Mutating a minibinder against a Leptospira PilZ domain

A phenylalanine sits at the end of a strand, just before a short turn, in our target, a PilZ domain-containing protein from Leptospira. A 73-residue minibinder meets this region with its first helix, its first strand and the adjoining loops. All structures and binding effects here are computed rather than measured.

Target sequence: MSGSPDKQPRSHRYHPGVYADYIIQIEFGLITLHAKIGNISETGICLILNGEDLNMTESVYGSVIEKKSGKRIEFEGDIIWVGEETIDDKIRFVYGLKFREPLILTESLVLINLSLQDP

Starting binder: RFEALSREERKEILREIARAYLRFGRGDFDEFEVELKETGEVLSGEELRRLFEEDPEAREEFWRALEALEAAQ

The two are predicted to dock like this:
């Protein structure tokens, strides 16, 4: 990106700022845990979280929520890989999750994804 | 509000926060953020630190829950 600060100059894989209007809620019984979107498609999502989960054998239930409207897409999926990335000068854990049923993305998510593909 | 909940409700919530922390939050606690489903209250890592400074019983319950969950792994 021309003229951008080089806060993530060695990784072009994740652009969490383009999803700033969205948050992920992961279900934990009486509470939910908030996470950010690394990327998202109809078949899966990459979640950005603070810590490593050493015992990921269970399904993940959650929702993709657009902050301004409150629109919500529920999902269930399985973690199929875990990675470690430097994002905003911090080490973050990135979880690749495959949805059990494809999602219908909001128009704004589709447009964000098209903008990322069309440089 | 978390403080308005019964003592047993607070213990259950702290245990679930500990579980979420062990699953996904062991790294940067400042970025850790949970929401209480019944009240809608959001607690960030900063707010949890403040809670534990002001309520030693809650702090001890949280650490006891962490230790118990780690031992069960």
């Amino acid at each position: 990106m021309s003229g951008s600060p080089d806060k993530q100059p060695r990784s072009h894989r994740y652009h969490p700022g383009v999803y700033a209007d969205y948050i992920i809620q992961i279900e934990f019984g009486l509470i939910t845990l908030h996470a950010k979107i690394g990327n998202i498609s109809e078949t899966g999502i990459c979640l950005i979280l603070n810590g490593e989960d050493l015992n990921m054998t269970e399904s993940v239930y959650g929702s993709v929520i657009e902050k301004k409207s409150g629109k919500r897409i529920e999902f269930e999926g399985d973690i199929i890989w875990v990675g470690e990335e430097t994002i905003d000068d911090k080490i973050r854990f990135v979880y690749g999750l495959k949805f059990r049923e494809p999602l219908i993305l909001t128009e704004s998510l589709v447009l964000i994804n098209l903008s990322l593909q069309d440089p | 509000r978390f403080e308005a909940l019964s003592r047993e409700e607070r213990k259950e919530i702290l245990r679930e926060i500990a579980r979420a922390y062990l699953r996904f939050g062991r790294g940067d606690f400042d970025e850790f953020e949970v929401e209480l489903k019944e009240t809608g209250e959001v607690l960030s890592g900063e707010e949890l630190r403040r809670l534990f400074e002001e309520d030693p019983e809650a702090r001890e319950e949280f650490w006891r829950a962490l230790e118990a969950l780690e031992a069960a792994q």

Each step mutates the incumbent, the best design so far, and is judged against it. Mutations always belong to the binder.

1. Glu33Gln alters the first strand, where the glutamate lies against target His34 and shares a backbone hydrogen bond with it. Would dropping this variant mean missing a better binder? No, drop it; predicted binding declines steeply. The complex cannot be modelled reliably. Glutamine has nearly the same shape, so the lost charge may matter beside the histidine.

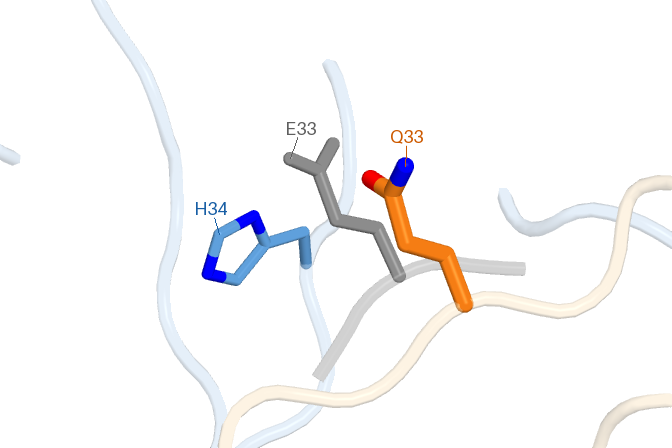
Glu33Gln beside target His34, with the old side chain gray, the new one orange and target residues blue. The close-ups each come from a single predicted structure, whose polar contacts are dashed; some don't hold up in repeat predictions, and the text doesn't count them.

2. Ala20Ser comes with Lys37Gln. The helical alanine touches target Phe28, while the loop lysine forms a salt bridge with target Glu27 and lies along the turn from Gly29 to Thr32, hydrogen bonding to its backbone. Should we expect binding to stay intact, or change? The prediction is a change, much for the worse, with no dependable binding arrangement. A hydroxyl beside an aromatic ring or the missing positive charge could be responsible.

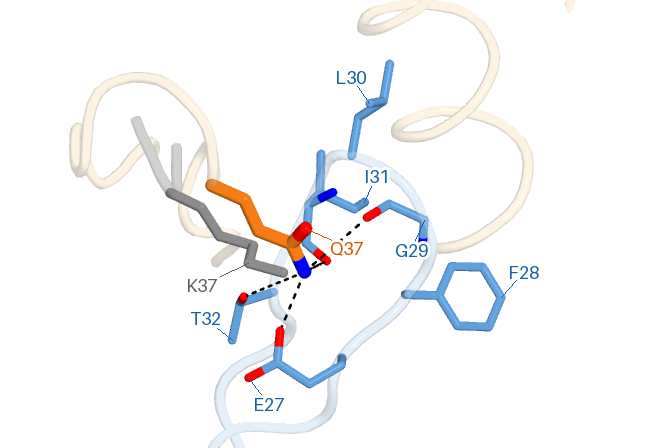
Lys37Gln with target Glu27 through Thr32.

3. Arg23Glu and Glu33Arg reverse two charges. The helical arginine touches target Phe28 and forms salt bridges with Asp53 and Glu58; the glutamate rests on target His34. Is this a gain or a loss? Seemingly a large loss in predicted binding. The binder's placement becomes uncertain. Repulsion from the target's acids is plausible, but neither mutation is isolated here.

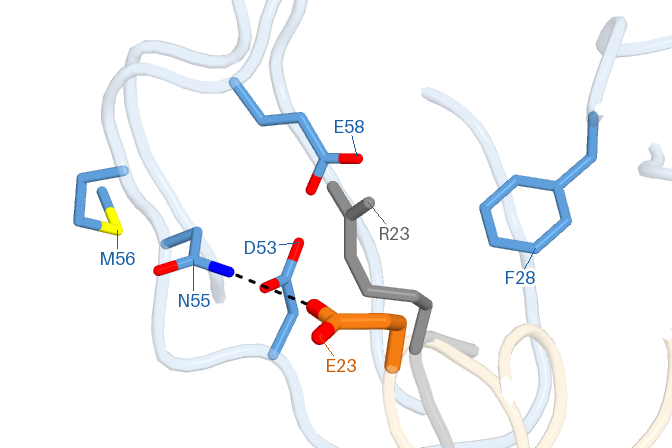
Arg23Glu near target Phe28, Asp53 and Glu58.

4. Arg23Leu puts a hydrocarbon in place of the arginine that spans target Phe28, Asp53 and Glu58. Would passing it over cost us a better binder? No; computed binding falls sharply, and no reliable complex emerges. Leucine could suit the aromatic ring, but it offers the acids nothing, which suggests that nonpolar contact is not enough here.

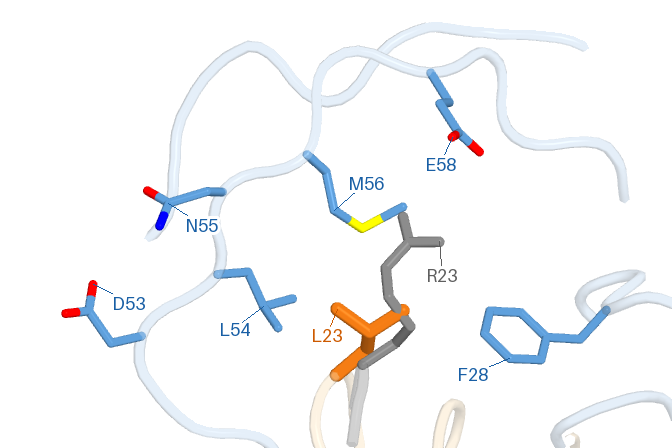
Arg23Leu near target Phe28, Asp53 and Glu58.

5. Arg23Thr replaces the same salt-bridging arginine, and Gly25Tyr enlarges a helix residue that only grazes target Gly51. Does the pair leave binding intact? It is predicted to change it greatly, for the worse. The model settles on no trustworthy arrangement. Threonine is short and uncharged, and tyrosine might crowd the target loop, but their effects cannot be separated.

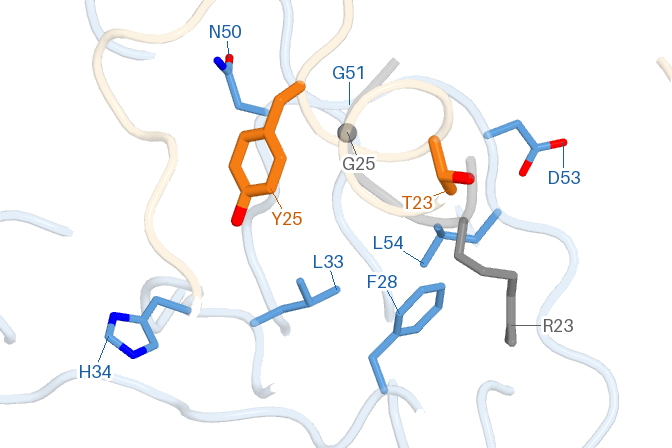
Arg23Thr and Gly25Tyr near target Phe28, Gly51 and Asp53.

6. Ile17Val trims one carbon from a helix residue resting against target Ile31. Gain or loss? Seemingly a heavy loss in modelled binding, with no convincing complex. The extra carbon may complete a snug hydrophobic fit or support the binder's own fold, though the contact hardly explains so large an effect.

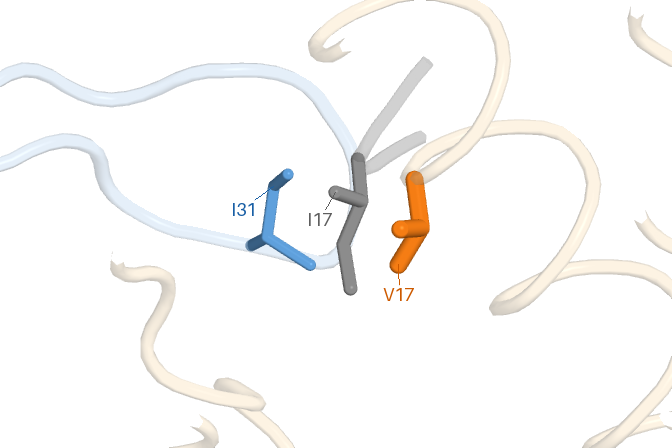
Ile17Val beside target Ile31.

7. Glu12Gln is paired with Glu31Gly. Helical Glu12 touches target Leu30, while loop residue Glu31 has a backbone hydrogen bond to target Asn50 and salt bridges with Lys90 and Arg92. Would dropping the pair mean missing a better binder? Yes, keep it; it is predicted to bind better and becomes the incumbent. Gln12 and Gly31 only brush target Leu30 and Asn50, respectively, but binder Asp30 picks up a backbone hydrogen bond to Asn50 and a salt bridge with Lys90. Glycine may let the loop settle differently, although neither mutation can take the credit alone.

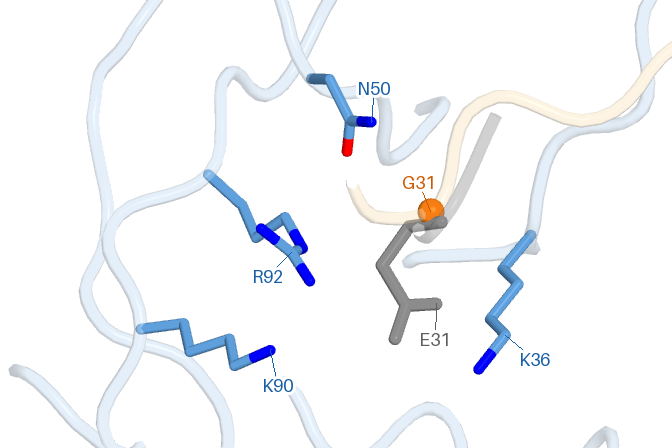
Glu31Gly near target Asn50, Lys90 and Arg92.

8. Arg19Met and Phe24Leu both alter the first helix. Arg19 touches target Phe28, and Phe24 sits in a target pocket lined by Ile26, Phe28, Leu33, Leu49, Ile79 and Tyr95. Should binding hold or shift? It shifts far downward in the prediction, and the binder finds no secure position. Leucine may underfill the pocket, but the arginine's removal could also contribute.

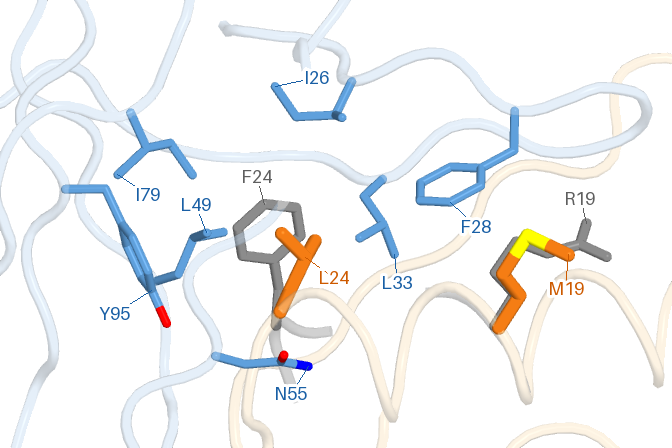
Phe24Leu and Arg19Met with target Ile26, Phe28, Leu33, Leu49, Ile79 and Tyr95.

9. Ala20Trp swaps the methyl group touching target Phe28 for a double ring. Is that a gain or a loss? Apparently a severe loss in computed binding. No credible complex results, probably because the helix lies too close to the target to admit such bulk.

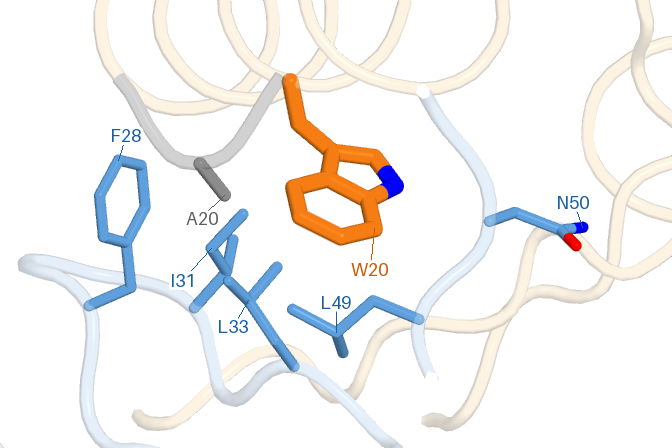
Ala20Trp near target Phe28, Ile31 and Leu33.

10. Glu33Asp shortens the strand glutamate, which in the incumbent rests on target His34 and hydrogen bonds to it both backbone to backbone and through a side chain. Would we miss a better binder by skipping it? No; predicted binding drops a long way. Only the backbone bond to His34 survives, and binder Val34 loses touch with target Leu33. With the charge preserved, reach appears to matter too, and aspartate is also less comfortable in strands.

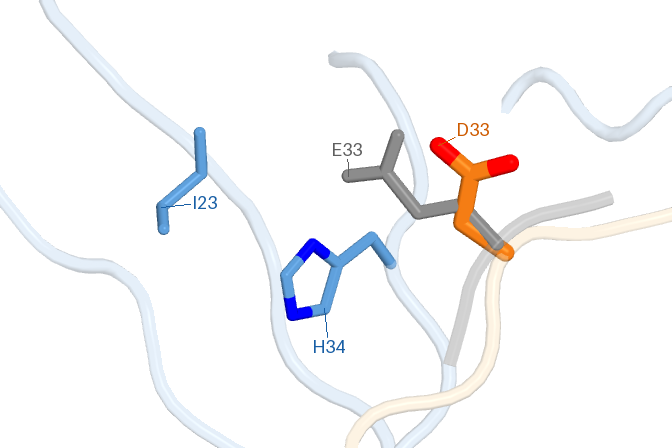
Glu33Asp with target Ile23 and His34.

11. Glu33Tyr offers target His34 an aromatic neighbor in place of its hydrogen-bonding glutamate. Should we expect binding to change? Yes, it is predicted to be far worse, and the interface can no longer be modelled with confidence. Together with the glutamine and aspartate results, this suggests that the position needs both glutamate's length and its charge.

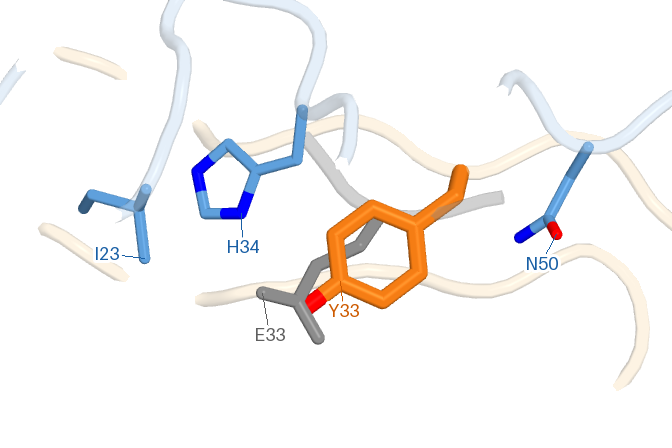
Glu33Tyr with target Ile23, His34 and Asn50.

12. Ala20Val modestly enlarges the helix residue facing target Phe28. Does binding gain or lose? By the prediction, it loses heavily. Valine reaches target Ile31 and Leu33 as well as Phe28, and binder Glu16 and Asp28 gain contacts. However, binder Arg19 and Arg23 both leave Phe28, and Arg23 loses its hydrogen bond to the target's Glu58 backbone. As with tryptophan, added bulk may unseat the helix, so new contacts need not mean a better fit.

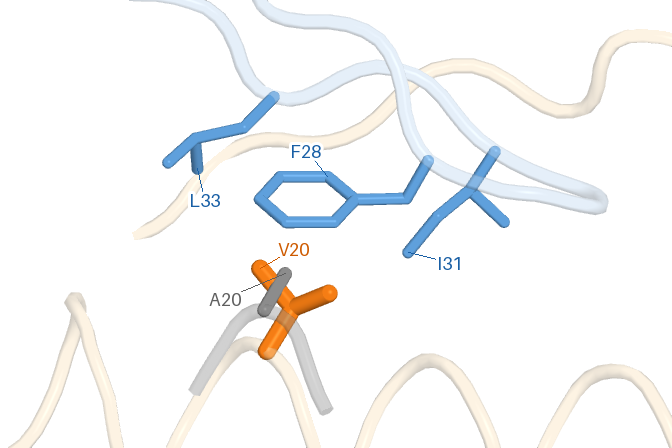
Ala20Val with target Phe28, Ile31 and Leu33.

13. Ile13Glu introduces an acid where the helix leans on target Leu30. Would setting it aside mean overlooking a better binder? No; expected binding is much weaker, and the binder has no well-defined position. A carboxylate is costly to shield from water, and the leucine presumably offers nothing in return.

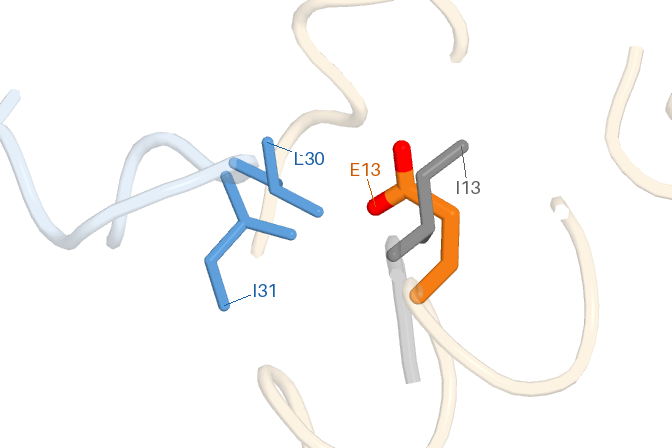
Ile13Glu beside target Leu30 and Ile31.

14. Arg23Glu now comes alone. In the incumbent, the arginine touches target Phe28, forms salt bridges with Asp53 and Glu58, and hydrogen bonds to the backbone of Glu58 and Ser59. Will binding stay intact? No, it is predicted to deteriorate drastically, leaving no reliable complex. Glutamate probably repels the acids, and it cannot donate arginine's hydrogen bonds.

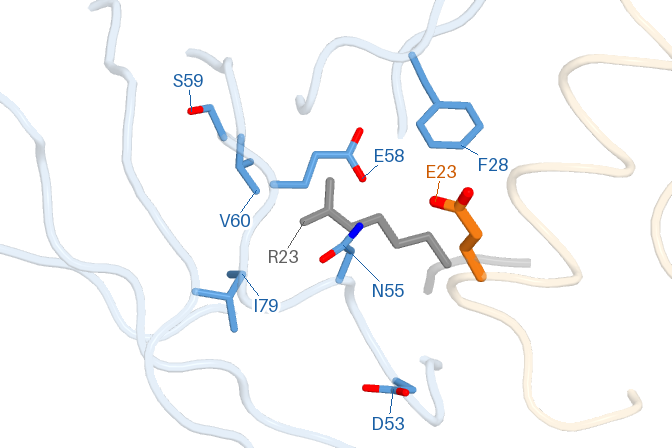
Arg23Glu near target Phe28, Asp53, Glu58 and Ser59.

15. Ala20Val is combined with Arg23Tyr, changing two neighbors of target Phe28, the second also the partner of target Asp53 and Glu58. Is the combination a gain or a loss? Seemingly a major loss in predicted binding, with the placement left in doubt. Valine is already costly alone, so we learn only that tyrosine does not rescue it.

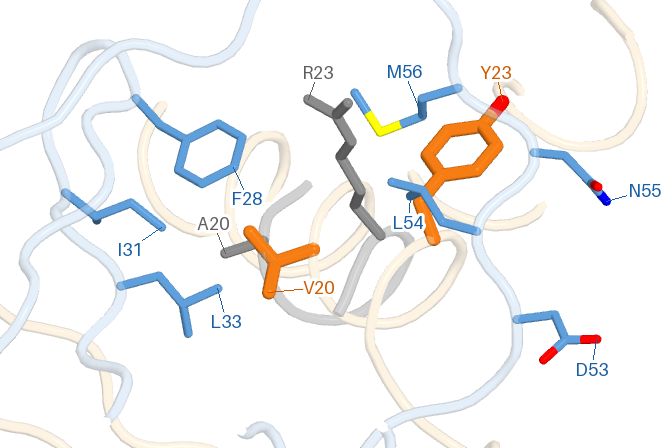
Arg23Tyr and Ala20Val near target Phe28, Ile31, Leu33 and Asp53.

16. Glu16Asp shortens a helical acid lying against target Leu30 and Ile31. Would dropping it mean missing a better binder? Yes, keep it; predicted binding improves, and this becomes the incumbent. Aspartate touches target Phe28 and Gly29 and hydrogen bonds to the Leu30 backbone. Binder Gln12, Ile13 and Ala20 also settle against target Leu30, Ile31 and Leu33, respectively. The shorter side chain seems to fit the turn and let the helix draw closer.

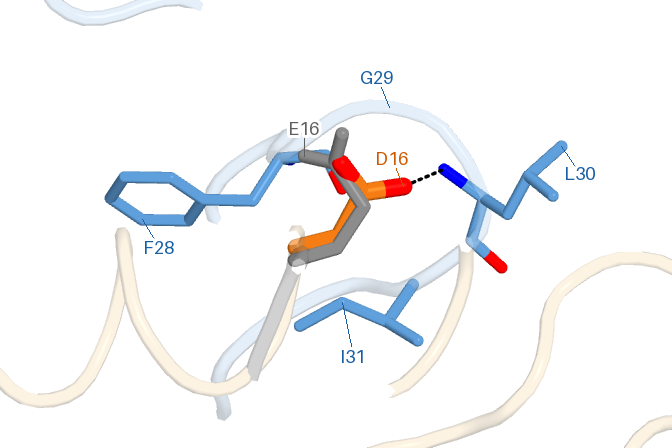
Glu16Asp with target Phe28, Gly29, Leu30 and Ile31.

17. Phe24Trp enlarges the ring in the target's hydrophobic pocket, at a residue that also shares a backbone hydrogen bond with target Gly51. Should we expect binding to hold or change? The model says it changes for the worse. Tryptophan keeps the pocket contacts and adds target Leu47, but the Gly51 bond goes. Binder Ala20 loses target Leu33, and binder Arg23 loses its salt bridge with Asp53 and its bond to Ser59. The larger ring apparently fits at the price of displacing its neighbors.

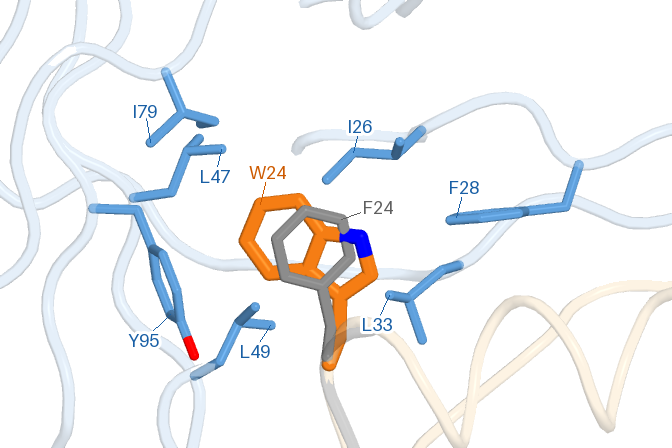
Phe24Trp among target Ile26, Phe28, Leu33, Leu47, Leu49, Ile79 and Tyr95.

18. Asp28Ser changes a loop residue that just skims target Asn50, and Glu53Ala changes a second-helix residue with no lasting target contact. Gain or loss? Seemingly neither; predicted binding is a wash, and the incumbent stays. Neither new residue holds a contact with the target, and binder Asp30 loses its salt bridge with target Lys90. This suggests that the bridge is dispensable.

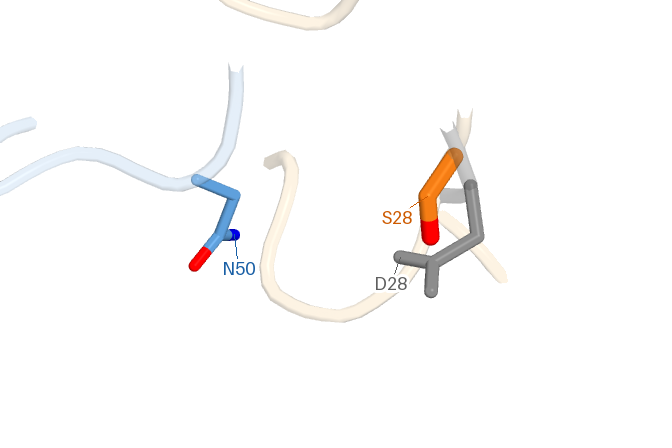
Asp28Ser near target Asn50.

19. Arg23Trp comes with Val34Trp. The arginine links target Phe28 to the acidic loop, and the strand valine touches target Ile31 and Leu33. Would leaving this pair out cost us a better binder? No; computed binding declines greatly. Trp23 touches Phe28 and Glu58 without the salt bridges or hydrogen bonds, while Trp34 keeps valine's partners. Despite some new contacts elsewhere, binder Phe24 loses target Ile79 and Tyr95, and binder Ile13 loses target Ile31. Either ring could be prying the interface apart.

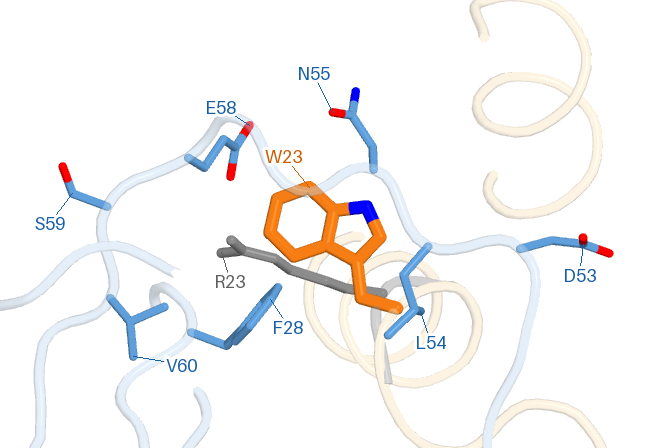
Arg23Trp near target Phe28, Asp53, Glu58 and Ser59.

The best design overall is the incumbent from step 16, carrying Glu12Gln, Glu16Asp and Glu31Gly. It is predicted to bind far better than the start, and its interface is modelled with confidence.

Final binder: RFEALSREERKQILRDIARAYLRFGRGDFDGFEVELKETGEVLSGEELRRLFEEDPEAREEFWRALEALEAAQ

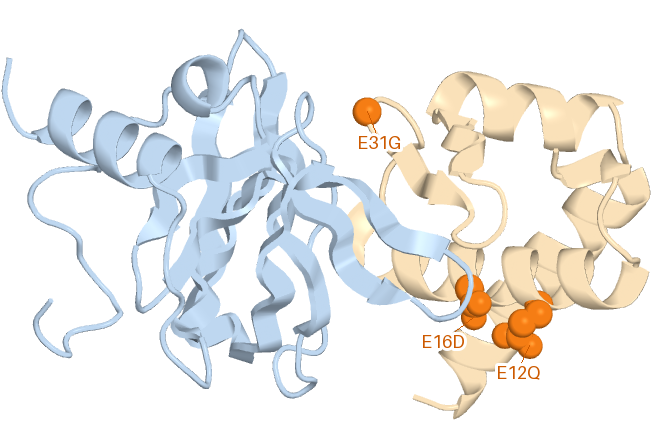
The whole final complex, with the target pale blue, the binder pale orange and side chains that differ from the start as orange spheres.

What does this target want from a binder? Along the helix, the predictions favor phenylalanine at 24 for the hydrophobic pocket, arginine at 23 for target Asp53 and Glu58, and a small alanine at 20 against target Phe28. At the target's turn, they favor isoleucines at binder positions 13 and 17 and a short aspartate at 16. On the strand, they favor glutamate at 33 beside target His34.

Binder Arg19, Val34 and Lys37 also carry the modelled interface, though none is changed alone, and Gln12 and Gly31 are supported only as a pair. The predictions argue against extra bulk at 20 or 24, an acid at 13, a shorter side chain at 17, and every replacement tried at 23 or 33.